The target is the MmyB-like transcription regulator ligand binding domain-containing protein from Actinomycetes.

Target sequence: MRPSVLRIVEGLHDQPAYVRNNRMDIPAANPLARALLSEVFEQEPANTCRFVLLDPRATRLYPDWERVARDAVGVLRVEVAKNPYDRELSNLIGELSTRSDAFRTMWGAHDVHVFTEGTKRFHHPAVGEMELVHESLDLPGEQGLSITVYGADPGTPAADALKLLASWAASQNRDAAASQADTEH

Starting minibinder sequence: MTYEEIFEEFYDGNYDSEKEFFEDFVEEYKERGEMLRADFYVEFGDAMFDFFKDEEEDEEEKDWAEEKKESLEDYLLSDDFDDLFDEVMNR

Folding the sequences together gives this model.
């Protein structure tokens, strides 16, 4: 991944932003995106599709979980058609198909809808409800990579929720830093 | 052989390895006129769920079922399975 891509993501201080690959892994994310998707980042590598289809907290994080799950399965279906020999993609499909009845059902429906913009509702464990606008930006020089950016119009409840998220994220970082300093001493 | 019969043979210990089990399973998948690896994973997942649902009252039987499920999942995600699938589909 080019350093200039990382600088773009890290330069978006007021908007959750992350890089996504064709398997829906998140190889890079700014602090606000890590806070928004804190539960997704508890597993390594962070993968939005694996979280949505296998983690029981997904139905809480996403009030519109069925739509989110169908869209994720649709993305994977498109990527499998493009990359039938990608072993990591195949392994993800194998994992989801053995562990998720919802994945198997949605895969059989053959929906290939890929959404690139719109709104997404979150019920964040620390912040509560927020409805964010998102955009997906393809990276022509980085095949299979895209940047997803979430945002809110100024003066809306969503903008207030992002400020609260940022404050929560800052509080988490201070607690982690304090714990490390104590260990060093 | 049906998927259920292949699972029964595996569960009863009549295959020497996961490799031999998957050779028969992929061959049956191929005989149904299917080609795509991703559709195989989903079809296999459905068959595995159907075979292992509704069972074990006995703790030893529960442990055996979980052990067999885990061994198949491990093989399915291995490099050896990738080679096996391609070999069987190209016969």
């Amino acid at each position: 991944m080019r350093p200039s891509v990382l600088r773009i993501v890290e330069g978006l201080h007021d908007q959750p932003a992350y890089v996504r690959n064709n398997r829906m892994d998140i190889p890079a994310a700014n602090p606000l995106a890590r806070a928004l998707l804190s539960e997704v980042f508890e597993q390594e590598p962070a993968n939005t599709c694996r979280f949505v289809l296998l983690d029981p907290r997904a139905t809480r994080l996403y009030p519109d979980w069925e739509r989110v799950a169908r869209d994720a399965v649709g993305v994977l279906r498109v990527e499998v058609a493009k990359n039938p020999y990608d072993r990591e993609l195949s392994n993800l499909i194998g994992e989801l198909s053995t562990r998720s009845d919802a994945f198997r059902t949605m895969w059989g429906a053959h929906d290939v809808h890929v959404f690139t913009e719109g709104t997404k509702r979150f019920h964040h464990p620390a912040v509560g409800e927020m409805e964010l606008v998102h955009e997906s930006l393809d990276l022509p020089g980085e095949q299979g990579l895209s940047i997803t950016v979430y945002g809110a119009d100024p003066g809306t409840p969503a903008a207030d929720a992002l400020k609260l998220l940022a404050s929560w994220a800052a509080s988490q970082n201070r607690d982690a830093a304090a714990s490390q300093a104590d260990t060093e001493h | 052989m049906t998927y259920e019969e292949i699972f029964e043979e595996f569960y009863d210990g009549n295959y020497d390895s996961e490799k031999e089990f998957f050779e028969d399973f992929v061959e049956e998948y191929k005989e149904r006129g299917e080609m795509l690896r991703a559709d195989f994973y989903v079809e296999f997942g459905d068959a595995m769920f159907d075979f292992f649902k509704d069972e074990e009252e006995d703790e030893e039987e529960k442990d055996w079922a979980e052990e067999k499920k885990e061994s198949l999942e491990d093989y399915l995600l291995s490099d050896d399975f990738d080679d096996l699938f391609d070999e069987v589909m190209n016969r």

Nothing was measured in the lab, so every structure and every effect on binding described here is a computed prediction.

## Mutant 1: D79G

Predicted affinity for the target after D79G stayed about level with that of the starting design. D79, on the binder's helix 5, had only grazed the target's R87, and glycine made no consistent contact. Although an acid near an arginine can look useful, this one appeared to contribute little. The starting design remained the current lead.

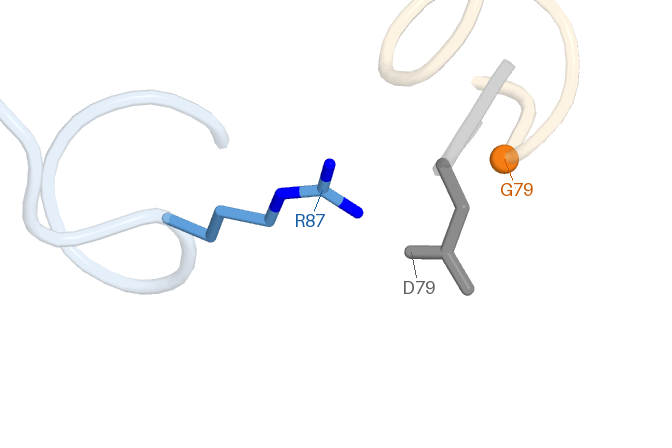
D79G beside the target's R87, with the old side chain in gray, the new one in orange and target residues in blue. The close-ups each come from a single predicted structure, whose polar contacts are dashed; the text follows the consensus of the predictions, so the two can differ.

## Mutant 2: E73L

The predicted binding outlook for E73L was neutral. On the binder's helix 4, E73 rested against the target's T98, and leucine did the same. Both side chains have carbon atoms that can lie against a threonine, so the contact probably did not depend on the glutamate's charge. The swap was not kept.

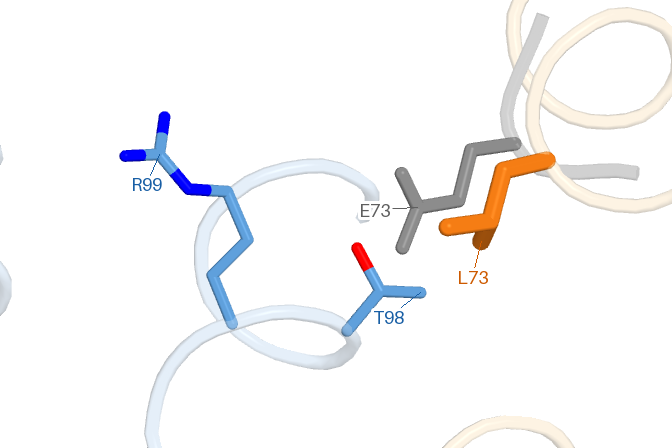
E73L with the target's T98 and R99.

## Mutant 3: D46N

With D46N, the mutant was predicted to outperform the current lead as a binder. D46, on the binder's helix 3, had packed against the target's R104 and formed a salt bridge with it. Asparagine preserved the packing and made a hydrogen bond in place of the salt bridge.

Giving up a charge pair is not always costly. An amide is nearly the same shape as a carboxylate and is easier to strip of water, which may have favored it in a very acidic binder. The contacts alone did not establish the reason. D46N was carried forward as the current lead.

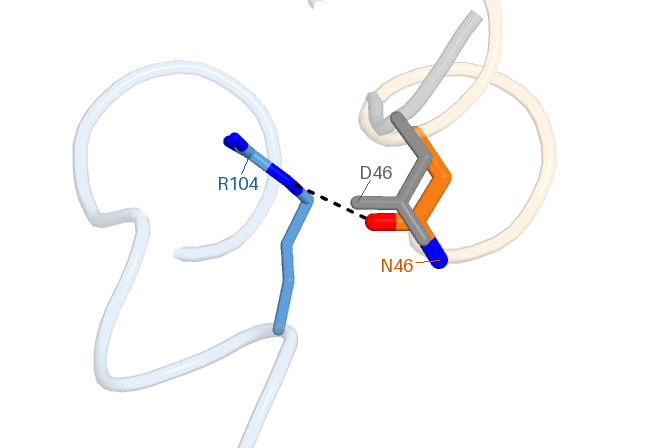
D46N with the target's R104.

## Mutant 4: V42Y

Given V42Y, the binder was expected to bind the target less well. V42, on helix 3 of the binder, sat against the target's R104 and W107. Tyrosine touched both and also reached the target's G108, but its neighbors lost ground: binder D39 no longer hydrogen-bonded to W107, and binder N46 stopped packing against R104. The ring was probably too bulky to fit without disturbing the contacts on either side. Valine stayed.

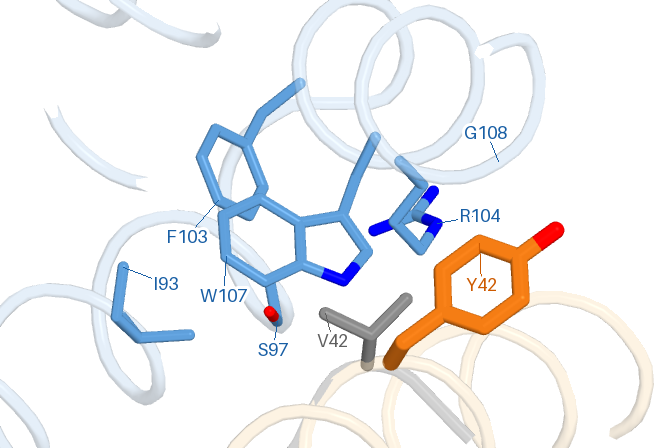
V42Y among target residues including R104, W107 and G108.

## Mutant 5: Y41I

Y41I pushed predicted binding downward. Y41, also on the binder's helix 3, lay across the target's S90, I93 and G94. Isoleucine held on to S90 and I93 but lost G94. A glycine leaves an open patch on a helix surface that a flat ring can cover, and the shorter, branched side chain seemed unable to do so. A new salt bridge between binder D39 and target R77 did not make up the difference, and tyrosine was retained.

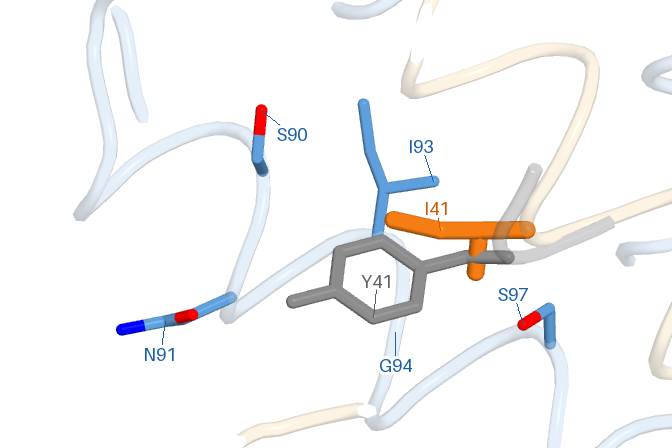
Y41I among target residues including S90, I93 and G94.

## Mutant 6: L77K

The modelling suggested that L77K hindered recognition of the target. In the current lead, L77 on the binder's helix 4 nestled against the target's G94 and E95. Lysine gave up that packing and brought a positive charge close to the target's R99. Farther along the binder, D83 lost a salt bridge to the target's R87. The missing hydrophobic contact was a likely cause, with charge repulsion perhaps adding to it. The swap was dropped.

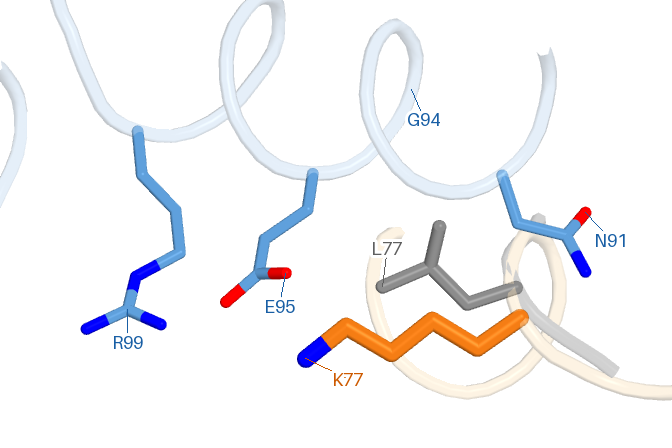
L77K with the target's N91, G94, E95 and R99.

## Mutant 7: L77D

Computed affinity after L77D fell below that of the current lead. Aspartate lost the leucine's packing against the target's G94 and E95 and found no lasting partner of its own. Binder E73 also came away from target T98, and the salt bridge from binder D83 to target R87 again disappeared.

Since both charges fared poorly here, repulsion from the target's R99 could not be the whole explanation. The shared problem was more plausibly the loss of a nonpolar side chain that helped seat helix 4 on the target. Leucine stayed.

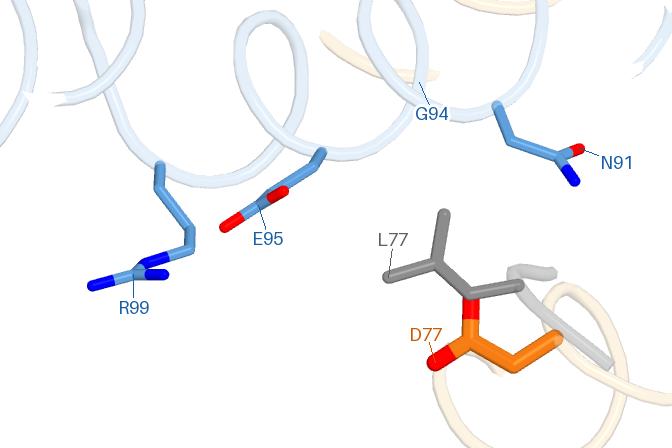
L77D with the target's N91, G94, E95 and R99.

## Mutant 8: G45A

For G45A, the predicted binding outlook was positive. G45, in the binder's helix 3, had made only glancing contact with the target's S97 and R104. The added methyl group of alanine packed against the target's S97 and T98, apparently filling a small gap. Alanine also favors a helix more than glycine does, which may have steadied this part of the binder. The gain came even though binder M48 lost its contact with T98. G45A joined D46N in the current lead.

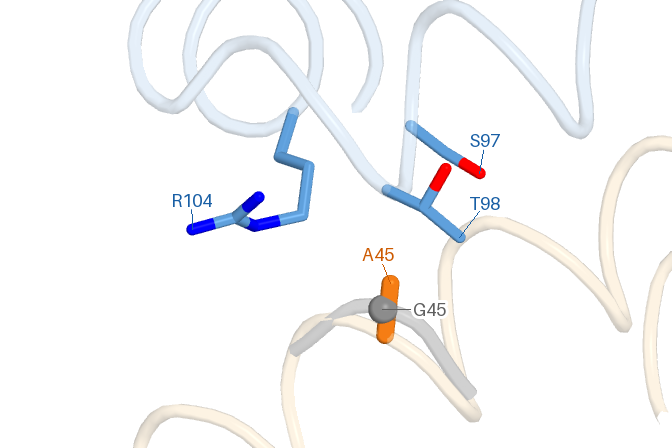
G45A with the target's S97, T98 and R104.

## Mutant 9: A38N

Against A38N, the current lead was predicted to remain the better binder. A38, on the binder's helix 3, was tucked against a hydrophobic patch formed by the target's V80, I93 and W107. Asparagine kept V80 and I93, lost W107, and both packed against and hydrogen-bonded to the target's S90. That new bond probably did not repay the cost of placing a larger, polar group among nonpolar side chains. The swap was set aside.

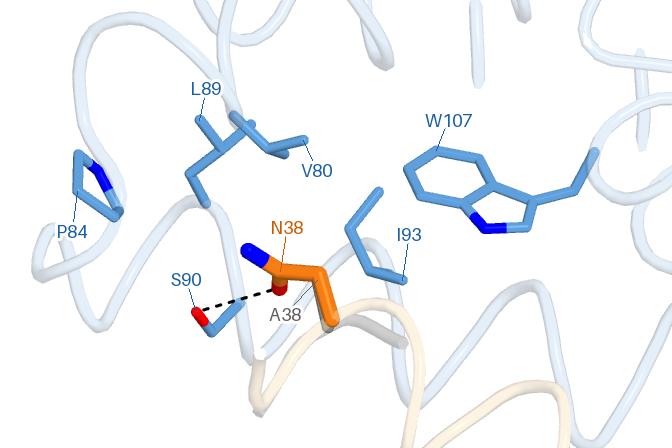
A38N among target residues including V80, S90, I93 and W107.

## Mutant 10: M35F

With M35F, the binder was expected to bind much as before. M35, in the binder loop leading into helix 3, had only brushed the target's Y85. Phenylalanine might in principle have stacked with that tyrosine, but it made no persistent contact with the target. This position seemed too peripheral for the extra ring to matter, and methionine was left in place.

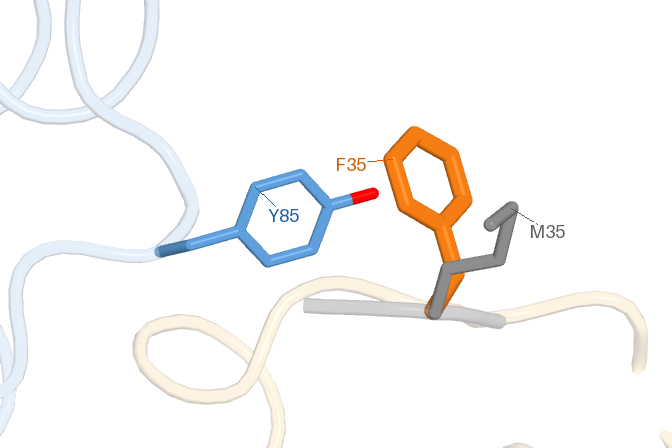
M35F with the target's Y85.

## Mutant 11: R37Q

R37Q moved predicted binding essentially nowhere. R37, on the binder's helix 3, lay against the target's S90 with its positive charge near the target's R87. Glutamine removed that pairing of like charges but kept only a faint touch on S90. The relief and the lost packing may have cancelled, or both may have been minor. The current lead kept its arginine.

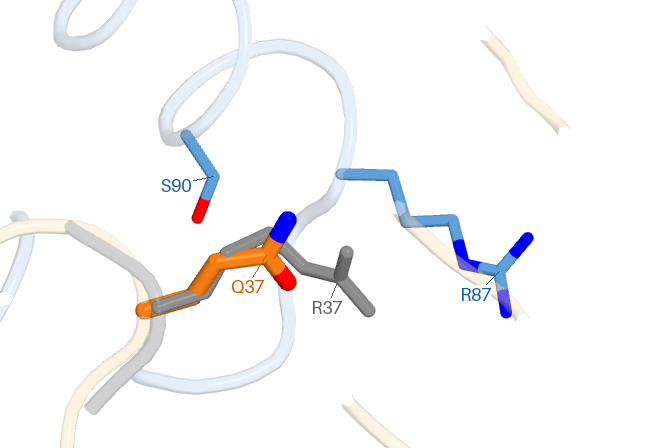
R37Q with the target's R87 and S90.

## Mutant 12: Y41A

In the predictions, Y41A impaired recognition of the target. Binder Y41 in the current lead packed against the target's S90 and G94 and made a backbone hydrogen bond to the target's S97. With alanine, only the backbone bond survived. The target's R87 also changed salt-bridge partners, from binder D86 to binder D79.

Both alanine and isoleucine at this position lost the contact with G94, which suggested that the reach and broad face of the ring mattered. The backbone bond was not enough on its own, and tyrosine stayed.

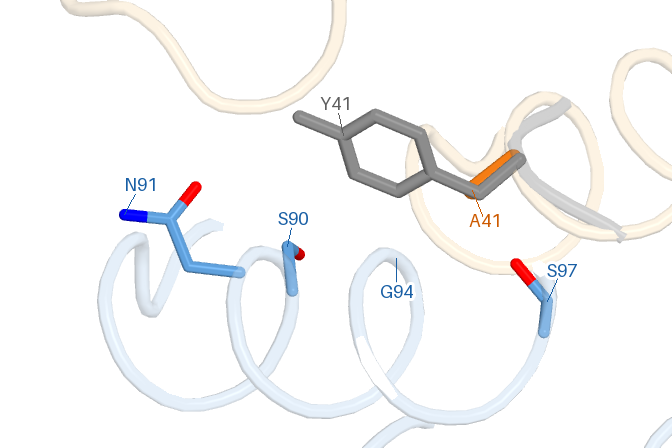
Y41A with the target's S90, N91, G94 and S97.

## Mutant 13: A38G

Relative to the current lead, modelled affinity decreased after A38G. Without its methyl group, binder position 38 only skimmed the target's V80, I93 and W107, against which alanine had packed. Glycine may also have loosened the binder's helix. Taken with A38N, this pointed to a site that needed a small nonpolar group, with glycine offering too little and asparagine being too large or too polar. Alanine was retained.

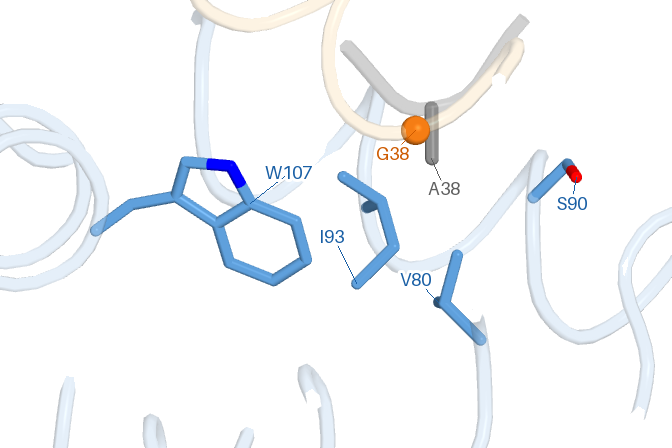
A38G with the target's V80, S90, I93 and W107.

## Mutant 14: F49E

The binding outlook computed for F49E was neutral. F49, on the binder's helix 3, packed against the target's T98 and R104. Glutamate still lay against R104, without forming a salt bridge, but lost T98, as did binder E73. The contacts did not explain why these losses cost so little, though the ring was evidently dispensable in the model. The swap was not adopted.

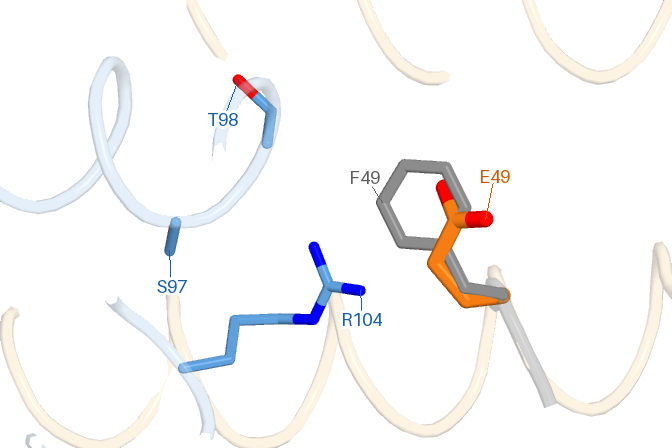
F49E with the target's S97, T98 and R104.

## Mutant 15: L76F

L76F was predicted to leave the current lead as the stronger binder. L76, on the binder's helix 4, had been only in slight contact with the target's T98, whereas phenylalanine packed against it. The added contact therefore did not account for the decline. One possibility was that the larger ring crowded the binder's own helices or the fit around T98. Leucine stayed.

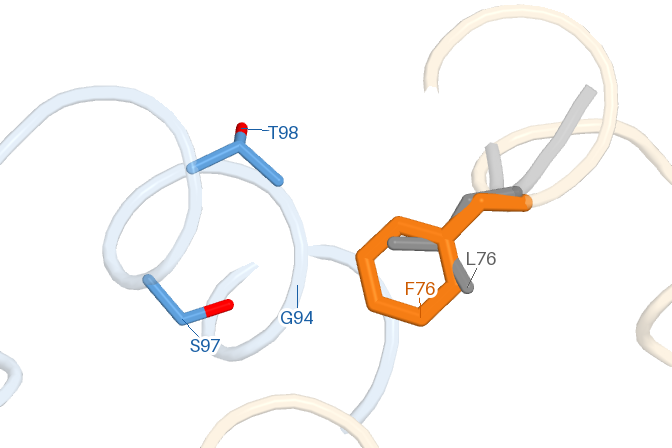
L76F with the target's G94, S97 and T98.

## Mutant 16: D82S

Given D82S, the binder was expected to bind the target better. D82, on the binder's helix 5, had formed a salt bridge with the target's R87 in the starting design, but in the current lead it only packed against that arginine. Serine made a hydrogen bond to it instead.

Contacts also appeared elsewhere, with binder L36 packing against target Y85 and binder R37 hydrogen-bonding to target N91. The smaller, neutral side chain may have let this end of the interface settle more closely, while binder D86 supplied a negative charge for R87. D82S was carried forward.

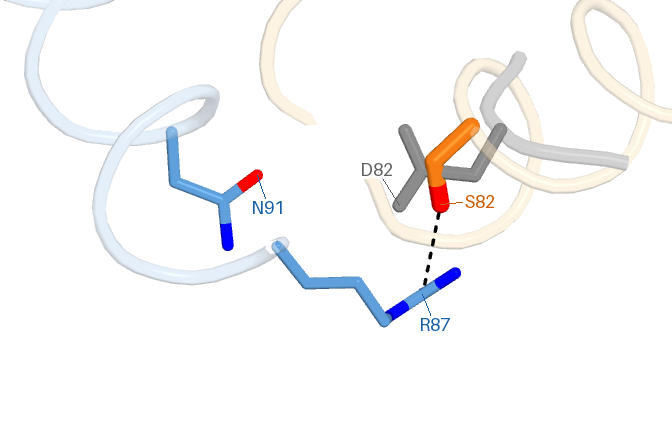
D82S with the target's R87 and N91.

## The resulting design

The best design overall was G45A+D46N+D82S. It was predicted to bind far better than the starting design, and its interface was modelled with confidence.

Final sequence: MTYEEIFEEFYDGNYDSEKEFFEDFVEEYKERGEMLRADFYVEFANAMFDFFKDEEEDEEEKDWAEEKKESLEDYLLSDDFSDLFDEVMNR

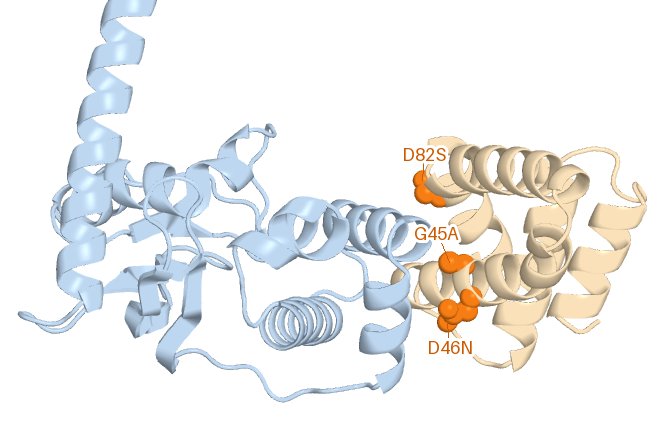
The whole final complex, with the target in pale blue, the binder in pale orange and the side chains that differ from the start as orange spheres.

## What the target wants

The predictions favored a close fit along the binder's helix 3, supported by helices 4 and 5. On helix 3, they called for small nonpolar side chains at A38, against the target's V80 and I93, and at A45, against its S97 and T98. They also preferred the ring of binder Y41 over the target's S90, I93 and G94, and the compact binder V42 against its R104 and W107, next to the hydrogen bond from binder D39 to W107. On helix 4, the nonpolar L77 was favored against the target's G94 and E95.

At the target's R104 and R87, the predictions preferred neutral hydrogen-bonding partners, binder N46 and S82, to the original aspartates. Charge still had a place, since binder D86 formed a salt bridge with R87 in the final model. Binder positions 35, 37, 49, 73 and 79 each tolerated the one swap tried.

The predictions argued against glycine at binder positions 38 and 45, a polar amide at 38, smaller aliphatic side chains at 41, either charge at 77, and bulky rings at 42 or 76. An added contact was a poor guide by itself, as V42Y, A38N and L76F each made a new one and were all predicted to bind less well.